# Designing a helical minibinder against MraZ

The site on the bacterial transcriptional regulator MraZ poses a problem of mixed chemistry. Leucine, phenylalanine and methionine side chains lie among charged groups and backbone atoms, spread over helices, strands and loops. A binder has to cover the nonpolar surface without stranding the polar groups that it buries along the way.

Target sequence: MFIGEYQHAIDGKGRLAIPAKFRKQLARQAVVTRGLDNCLFVYPLTEWKELAEKLAALPMSQANSRAFARLMLAGAMDVDMDSQGRVLLPEYLREYAGLKKETVVVGLFNRLEIWDRTVWEKYRTKTEKQAEQIAEQMGELGV

Starting binder, 65 residues: SKEMLRAILLMGPTATFLGLQKYAKRNGGMSEEEMQKLYNRFWDAFLELIKEDPDFWDEVRKNNQ

Co-folded model of the target and the binder:
């Protein structure tokens, strides 16, 4: 289970070190794709396969289902973690997320998210009250 | 309520799962199995809204731009 926030930098070749705490659970083979908020989603291969099956089952006759499936599936790239715990982020994904040198890697249970540091700081400030509200409402939803 | 769940899901999966993390901490650090079930429940609901609600996906994108 991925938990925590870690700041890391992308090197001159587009490689990002995975936080050491996350490397065992992520394993060598991972999938990186577009996130929903100008970030990247990173999944262990096994977790990706489960999500990809759900995405592939969306009805392609519907515009929103096609758009969402295309965002996630067509953007996906398998990546291997090297012996130093780094993954190569394809240029089109770095451009999509607006990644510069400084990043934040965020653990969200079954996935990691990679954010540009400045974008993450703005996003977290904006959504801090939303996350608090969601936590309070979980009990009312019968969870 | 159904309206409450939709309002949460409109915030997108990142905000939703940050809220799940806060909830779990308040309730004594829910088990990994319990967290996985909640994670799957919210993803299933999100995808169902993508399929059933023609405005949902556009509203999600507006809220997260």
């Amino acid at each position: 289970m991925f938990i925590g926030e870690y700041q890391h930098a992308i090197d001159g070749k587009g490689r990002l070190a995975i936080p050491a705490k996350f490397r065992k659970q992520l394993a060598r083979q991972a999938v990186v794709t577009r996130g929903l908020d100008n970030c990247l989603f990173v999944y262990p291969l096994t977790e990706w396969k489960e999500l990809a099956e759900k995405l592939a089952a969306l009805p392609m006759s519907q515009a929103n289902s096609r758009a969402f499936a295309r965002l996630m599936l067509a953007g996906a790239m398998d990546v291997d973690m090297d012996s130093q715990g780094r993954v190569l982020l394809p240029e089109y994904l770095r451009e999509y997320a607006g990644l510069k040198k400084e990043t934040v890697v965020v653990g969200l249970f079954n996935r990691l998210e990679i954010w540009d540091r400045t974008v993450w700081e703005k996003y977290r400030t904006k959504t801090e009250k939303q996350a608090e509200q969601i936590a309070e409402q979980m009990g009312e939803l019968g969870v | 309520s159904k309206e409450m769940l939709r309002a949460i899901l409109l915030m997108g999966p990142t905000a939703t799962f940050l809220g799940l993390q806060k909830y779990a901490k308040r309730n004594g650090g829910m088990s990994e199995e319990e967290m996985q079930k909640l994670y799957n429940r919210f993803w299933d609901a999100f995808l169902e809204l993508i399929k059933e609600d023609p405005d949902f996906w556009d509203e999600v994108r507006k809220n997260n731009q």

All structures and outcomes here are computed by a model that evaluates predicted interfaces, and none is measured. Each mutant is built from, and compared with, the best design so far, called the incumbent. Mutations are always in the binder, and MraZ residues are marked as the target's.

## Phe17 to Tyr

Tyrosine in place of Phe17 greatly increases predicted affinity. In helix 2, the phenylalanine lies against target Arg111. The tyrosine instead rests on target Val106, Leu108 and Phe109 and hydrogen-bonds to the backbone of target Gly107, a bond that binder Gln21 gives up. A ring with a hydroxyl probably suits this spot because it covers nonpolar side chains and satisfies a backbone group at once. This mutant becomes the incumbent.

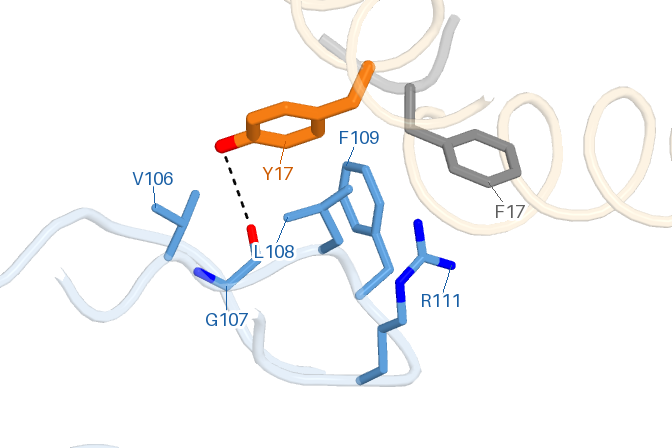
Tyrosine in place of Phe17 near target Val106, Gly107, Leu108, Phe109 and Arg111, with the old side chain gray, the new one orange and target residues blue. Only one of the repeated predictions is pictured each time, with dashes for its possible hydrogen bonds; the text follows the consensus of the predictions, so the two can differ.

## Pro13 to Thr, Ala15 to Glu, Leu18 to Glu and Pro54 to Asp

With threonine in place of Pro13, glutamate in place of both Ala15 and Leu18, and aspartate in place of Pro54, the design ranks far worse. In the incumbent, Pro13 touches target Leu36, Ala15 and Leu18 meet target Tyr123, and the Pro54 backbone bonds to target Asn64. The model cannot place the mutant reliably. Added negative charge or the lost prolines could be responsible.

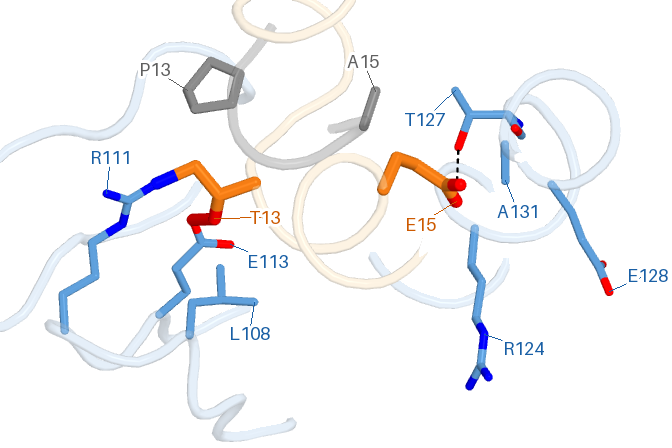
Glutamate in place of Ala15 and threonine in place of Pro13, with target residues including Arg111, Glu113, Arg124 and Glu128.

## Asp58 to Ala

Alanine in place of Asp58 is predicted to be tolerated, with no real gain. Both side chains only graze target Asn64 from helix 4, so the carboxylate appears to add little. The incumbent stays.

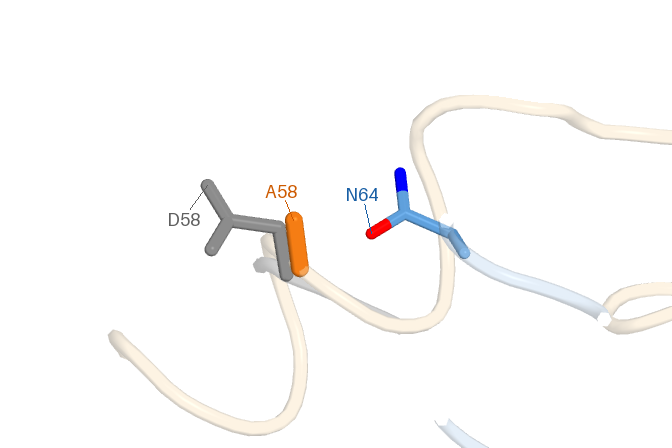
Alanine in place of Asp58 beside target Asn64.

## Phe42 to Val

Valine in place of Phe42 sharply decreases predicted affinity. The phenylalanine reaches from helix 3 to target Met138, whereas valine keeps no stable contact. Binder Tyr23 also loses its packing against target Val143. The short, branched side chain probably leaves this nonpolar space unfilled.

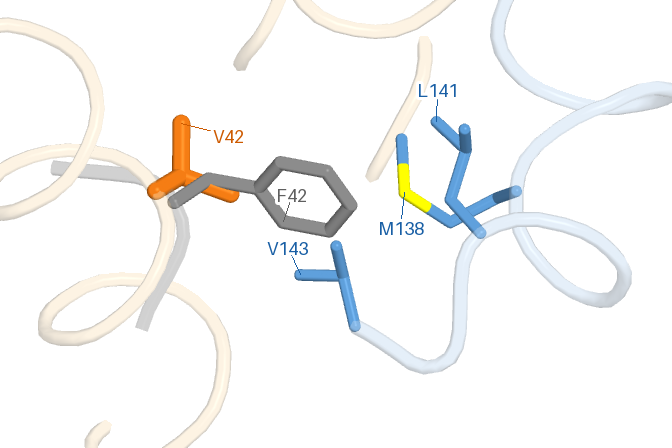
Valine in place of Phe42, with target Met138, Leu141 and Val143.

## Thr14 to Gln

Glutamine in place of Thr14 makes the design far less likely to bind, by the model. The threonine, in helix 2, hydrogen-bonds to target Glu113 amid the target's Trp115, Trp120 and Tyr123. Glutamine keeps the bond and most of the packing but loses target Trp120. That difference hardly explains so large a drop, though a long, flexible amide may fit these aromatic surroundings poorly.

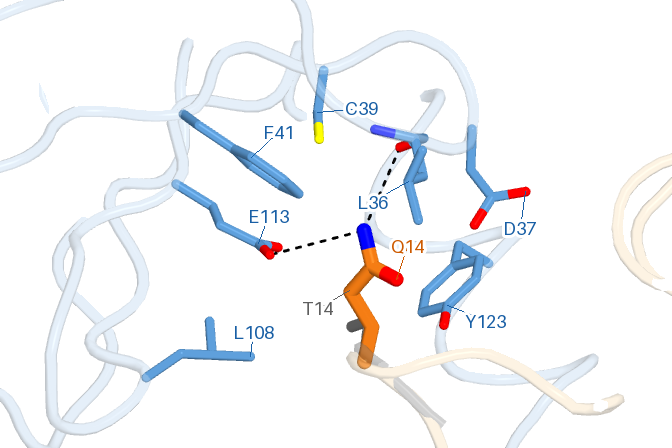
Glutamine in place of Thr14, with target residues including Leu36, Leu108, Glu113 and Tyr123.

## Trp57 to Ile

Isoleucine in place of Trp57 is predicted to be very damaging. From helix 4, the tryptophan spans target Leu36, Asn64, Phe68 and Leu71, of which isoleucine reaches only Leu36 and Phe68. Nearby, binder Phe46 loses target Phe68, and binder Ile50 loses its backbone bond to target Ser65. The patch seems to need a broad ring more than hydrophobicity alone.

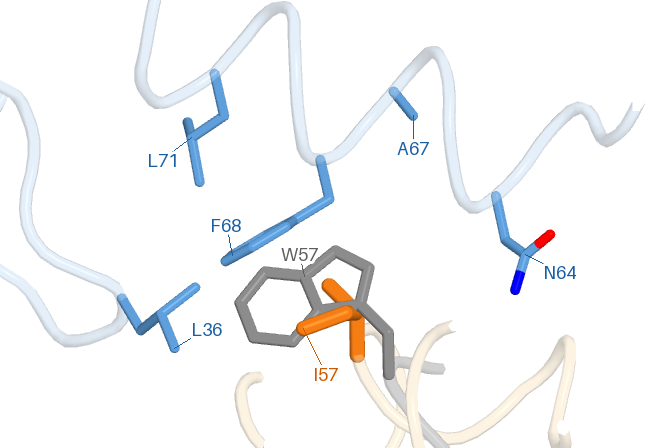
Isoleucine in place of Trp57, with target Leu36, Asn64, Ala67, Phe68 and Leu71.

## Tyr17 to Arg, Glu32 to Ser, Phe42 to Ile and Lys51 to Asn

A mutant with arginine in place of Tyr17, serine in place of Glu32, isoleucine in place of Phe42 and asparagine in place of Lys51 ranks far worse. Arg17 trades the bond to target Gly107 for one to target Asn110, and brings its positive charge close to target Arg111. Ile42, like valine, fails to hold target Met138. Ser32 leaves target Ile3, and Asn51 shifts from target Leu58 to Pro59. Repulsion and lost packing are both plausible causes.

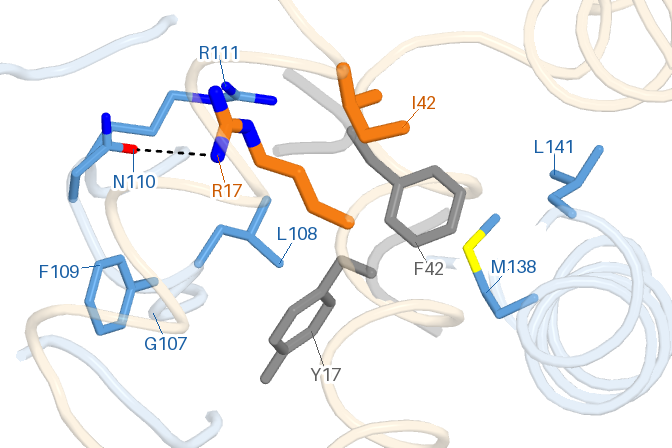
Arginine in place of Tyr17 and isoleucine in place of Phe42, with target residues including Gly107, Asn110, Arg111 and Met138.

## Gly19 to Ala

Alanine in place of Gly19 decreases predicted affinity. The glycine, in helix 2, skims target Ala131, Ile134, Ala135 and Met138. Alanine presses on all of these but Ala135, while binder Tyr17 loses target Val106. The helices may approach so closely here that even a methyl group disturbs the fit.

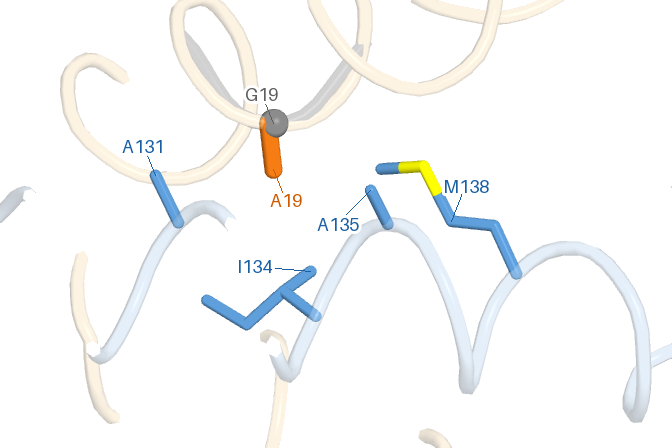
Alanine in place of Gly19, facing target Ala131, Ile134, Ala135 and Met138.

## Met11 to Ala, Gln36 to Asn, Ile50 to Val and Trp57 to Tyr

Alanine in place of Met11, asparagine in place of Gln36, valine in place of Ile50 and tyrosine in place of Trp57 are together predicted to be advantageous. Ala11 keeps target Gln130 but releases Ile134, while Asn36 and Val50 retain their predecessors' contacts. Tyr57 holds target Leu36, Asn64 and Phe68 and exchanges Leu71 for Ala67, consistent with a preference for a ring there. Binder Asn40 also gains a hydrogen bond to target Asn110. The gain cannot be assigned to one mutation, and all four pass into the new incumbent.

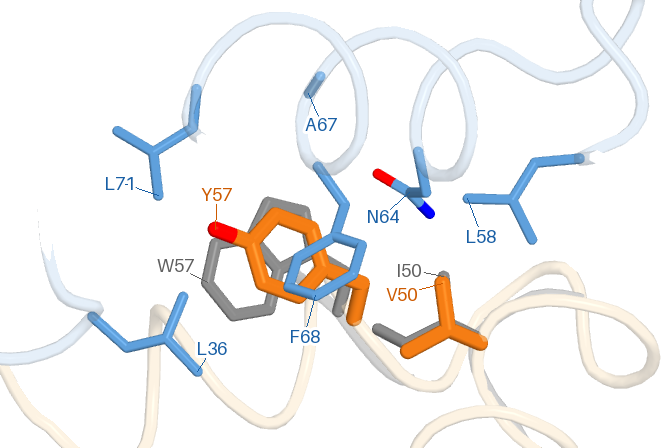
Tyrosine in place of Trp57 and valine in place of Ile50, with target Leu36, Leu58, Asn64, Ala67, Phe68 and Leu71.

## Pro13 to Lys, Lys22 to Asn, Asn36 to Phe and Leu38 to Ile

Combining lysine in place of Pro13, asparagine in place of Lys22, phenylalanine in place of Asn36 and isoleucine in place of Leu38 leaves the design far less likely to bind, by the model. No dependable binding arrangement emerges. The original residues meet, respectively, target Leu36, Glu128 and Glu132, Met1 and Phe109, and Val143. Both mutants lacking Pro13 lose a defined placement, which suggests, without isolating it, a role for proline in shaping helix 2.

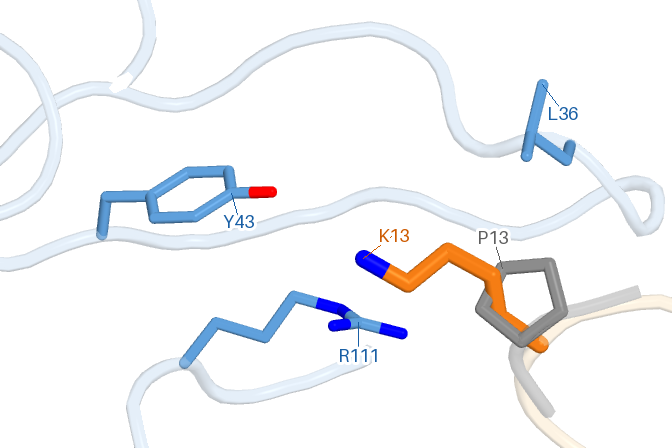
Lysine in place of Pro13, with target Leu36, Tyr43 and Arg111.

## Met35 to Gln

With glutamine in place of Met35, predicted affinity is essentially unchanged. Either side chain leans from helix 3 onto target Phe109, so similar length may matter more than polarity. The incumbent keeps methionine.

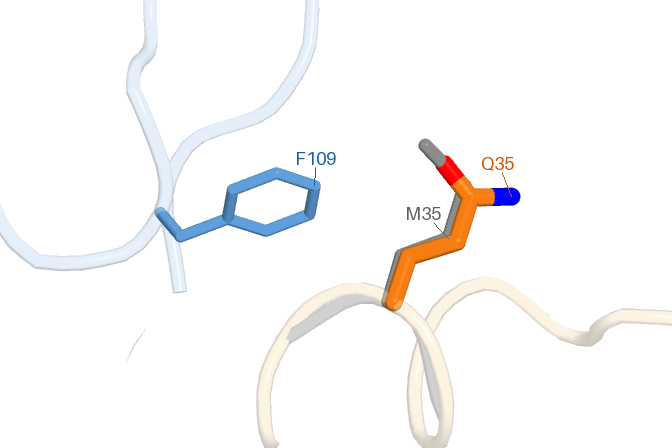
Glutamine in place of Met35 beside target Phe109.

## Gln21 to Lys

Lysine in place of Gln21 ranks level with the incumbent and is not kept. The glutamine has no lasting target contact, and lysine only brushes target Glu5. An opposite charge nearby apparently offers little without a settled salt bridge.

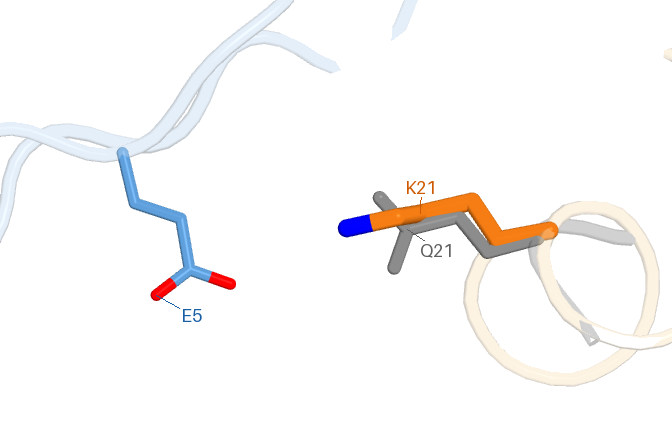
Lysine in place of Gln21 near target Glu5.

## Leu5 to Met, Tyr17 to Leu, Tyr23 to Phe and Leu38 to Asp

Predicted affinity decreases with methionine in place of Leu5, leucine in place of Tyr17, phenylalanine in place of Tyr23 and aspartate in place of Leu38. Position 5 remains marginal. Leu17 keeps target Leu108 and Phe109 but loses Val106 and the Gly107 bond. Phe23 and Asp38 both let go of target Val143. Either set of losses could contribute.

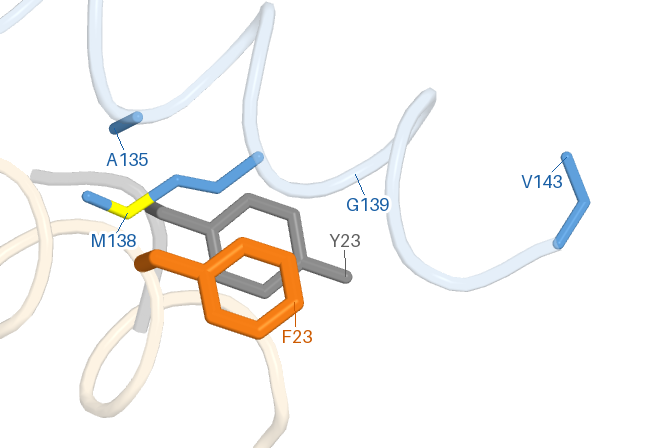
Phenylalanine in place of Tyr23, with target Ala135, Met138, Gly139 and Val143.

## Tyr17 to Phe, Leu20 to Glu, Glu32 to Ser and Asn40 to Gly

Phenylalanine in place of Tyr17, glutamate in place of Leu20, serine in place of Glu32 and glycine in place of Asn40 are jointly predicted to be highly damaging. Phe17 lacks the hydroxyl and loses target Gly107 and Val106. Glu20 loses target Phe109 and sets a charge against nonpolar target Met138. Ser32 no longer packs against target Met1 and Ile3, and Gly40 drops the bond to target Asn110. Reversing the earlier gain at position 17 probably explains part of the decline.

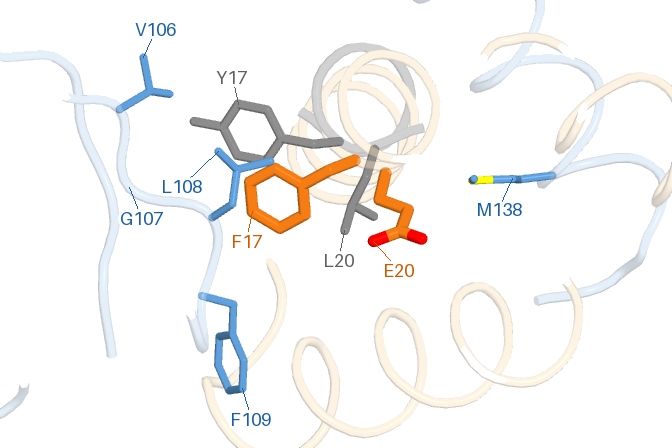
Phenylalanine in place of Tyr17 and glutamate in place of Leu20, with target Val106, Gly107, Leu108, Phe109 and Met138.

## Leu5 to Thr, Thr16 to Val, Leu18 to Ile and Tyr23 to Leu

The mutant with threonine in place of Leu5, valine in place of Thr16, isoleucine in place of Leu18 and leucine in place of Tyr23 ranks worse. Positions 5 and 16 still make only glancing contact. Ile18 keeps target Tyr123 but trades Trp120 and Thr127 for Ala131, and Leu23 falls short of target Gly139 and Val143. Binder Tyr17, though unchanged, bonds to target Glu5 instead of Gly107, suggesting that helix 2 sits differently.

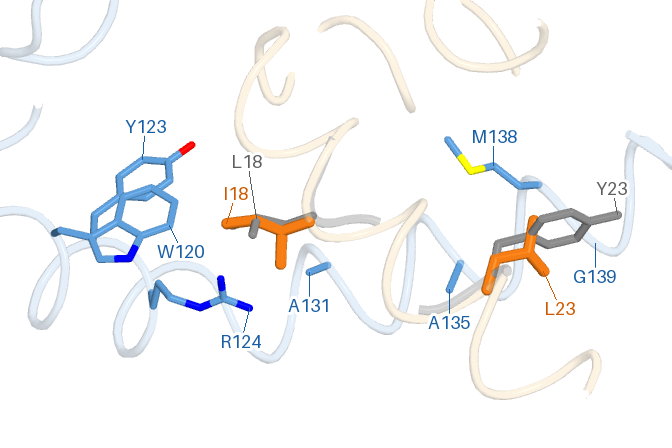
Isoleucine in place of Leu18 and leucine in place of Tyr23, with target residues including Trp120, Tyr123, Ala131, Met138 and Gly139.

## Leu5 to Gln, Tyr17 to Phe, Leu20 to Phe and Asp58 to Asn

Glutamine in place of Leu5, phenylalanine in place of both Tyr17 and Leu20, and asparagine in place of Asp58 make binding less likely, by the model. Phe17 again loses target Gly107 and Val106, and Phe20 exchanges target Phe109 for Ile134. Positions 5 and 58 have little contact before or after. The missing hydroxyl is a likely contributor, although this mutant does not isolate it.

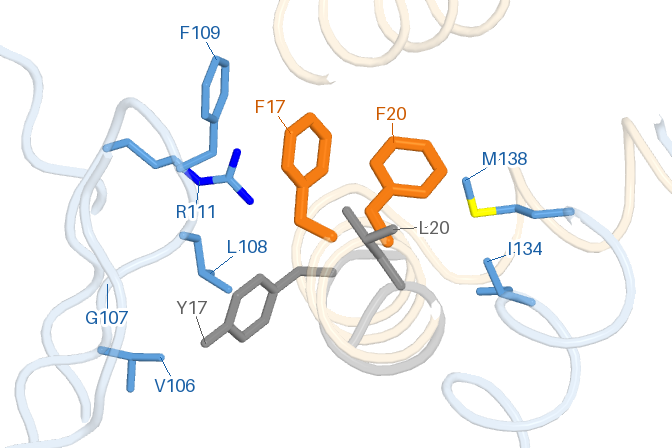
Phenylalanine in place of both Tyr17 and Leu20, with target residues including Val106, Gly107, Phe109, Ile134 and Met138.

## Leu38 to Ile

Isoleucine in place of Leu38 is predicted to be tolerated, and the incumbent stands. Both isomers cover target Val143 from helix 3. This mutation is therefore unlikely, alone, to explain the large drop in the earlier mutant that carries it.

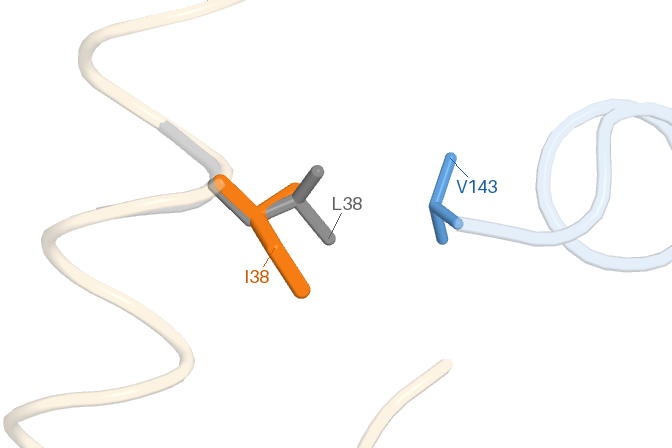
Isoleucine in place of Leu38 beside target Val143.

## Lys22 to Val

Valine in place of Lys22 ranks about the same and is not adopted. The lysine, in helix 2, forms salt bridges with target Glu128 and Glu132. Valine gives these up, keeps the packing on target Ala131 and Glu132, and adds Ala135. The salt bridges may be worth little in water, or the added packing may offset them.

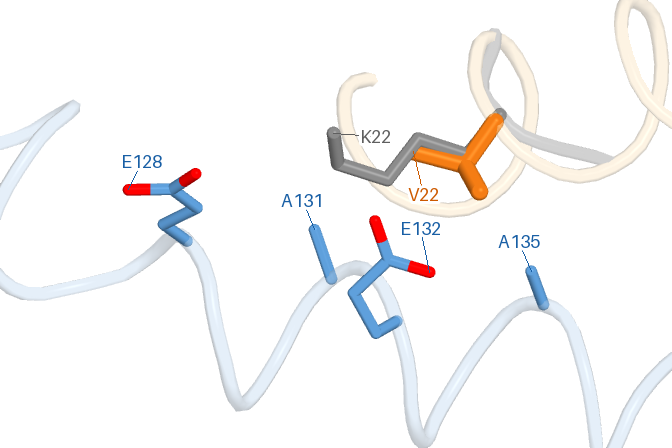
Valine in place of Lys22, with target Glu128, Ala131, Glu132 and Ala135.

## The final design

The best design carries tyrosine in place of both Phe17 and Trp57, alanine in place of Met11, asparagine in place of Gln36 and valine in place of Ile50. It ranks far better than the start, and the model is confident in its interface.

Final sequence: SKEMLRAILLAGPTATYLGLQKYAKRNGGMSEEEMNKLYNRFWDAFLELVKEDPDFYDEVRKNNQ

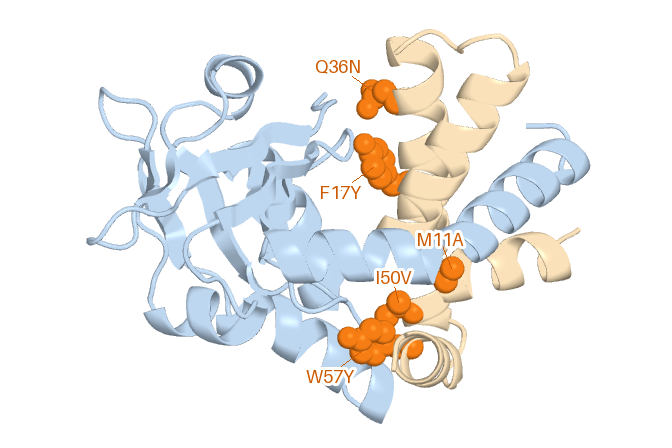
The final complex, with the target pale blue, the binder pale orange and side chains that differ from the start as orange spheres.

## What MraZ wants from a binder

The predictions favor aromatic side chains at three binder positions. Position 17 does best with tyrosine, which covers target Val106, Leu108 and Phe109 while bonding to the Gly107 backbone. Position 42 favors phenylalanine against target Met138, and position 57 favors tyrosine or tryptophan over target Leu36 and Phe68. Close fits call for small residues: threonine at 14, bonded to target Glu113, and glycine at 19.

On weaker evidence from combined mutations, the model also prefers binder Pro13, Leu18, Leu20 and Tyr23. Positions 21, 22, 35, 38 and 58 each accept a substitution with no predicted benefit. The predictions argue against shorter branched side chains at 42 and 57 and larger ones at 14 and 19. More tentatively, they disfavor acidic groups on the nonpolar contacts and a positive charge at position 17, beside target Arg111.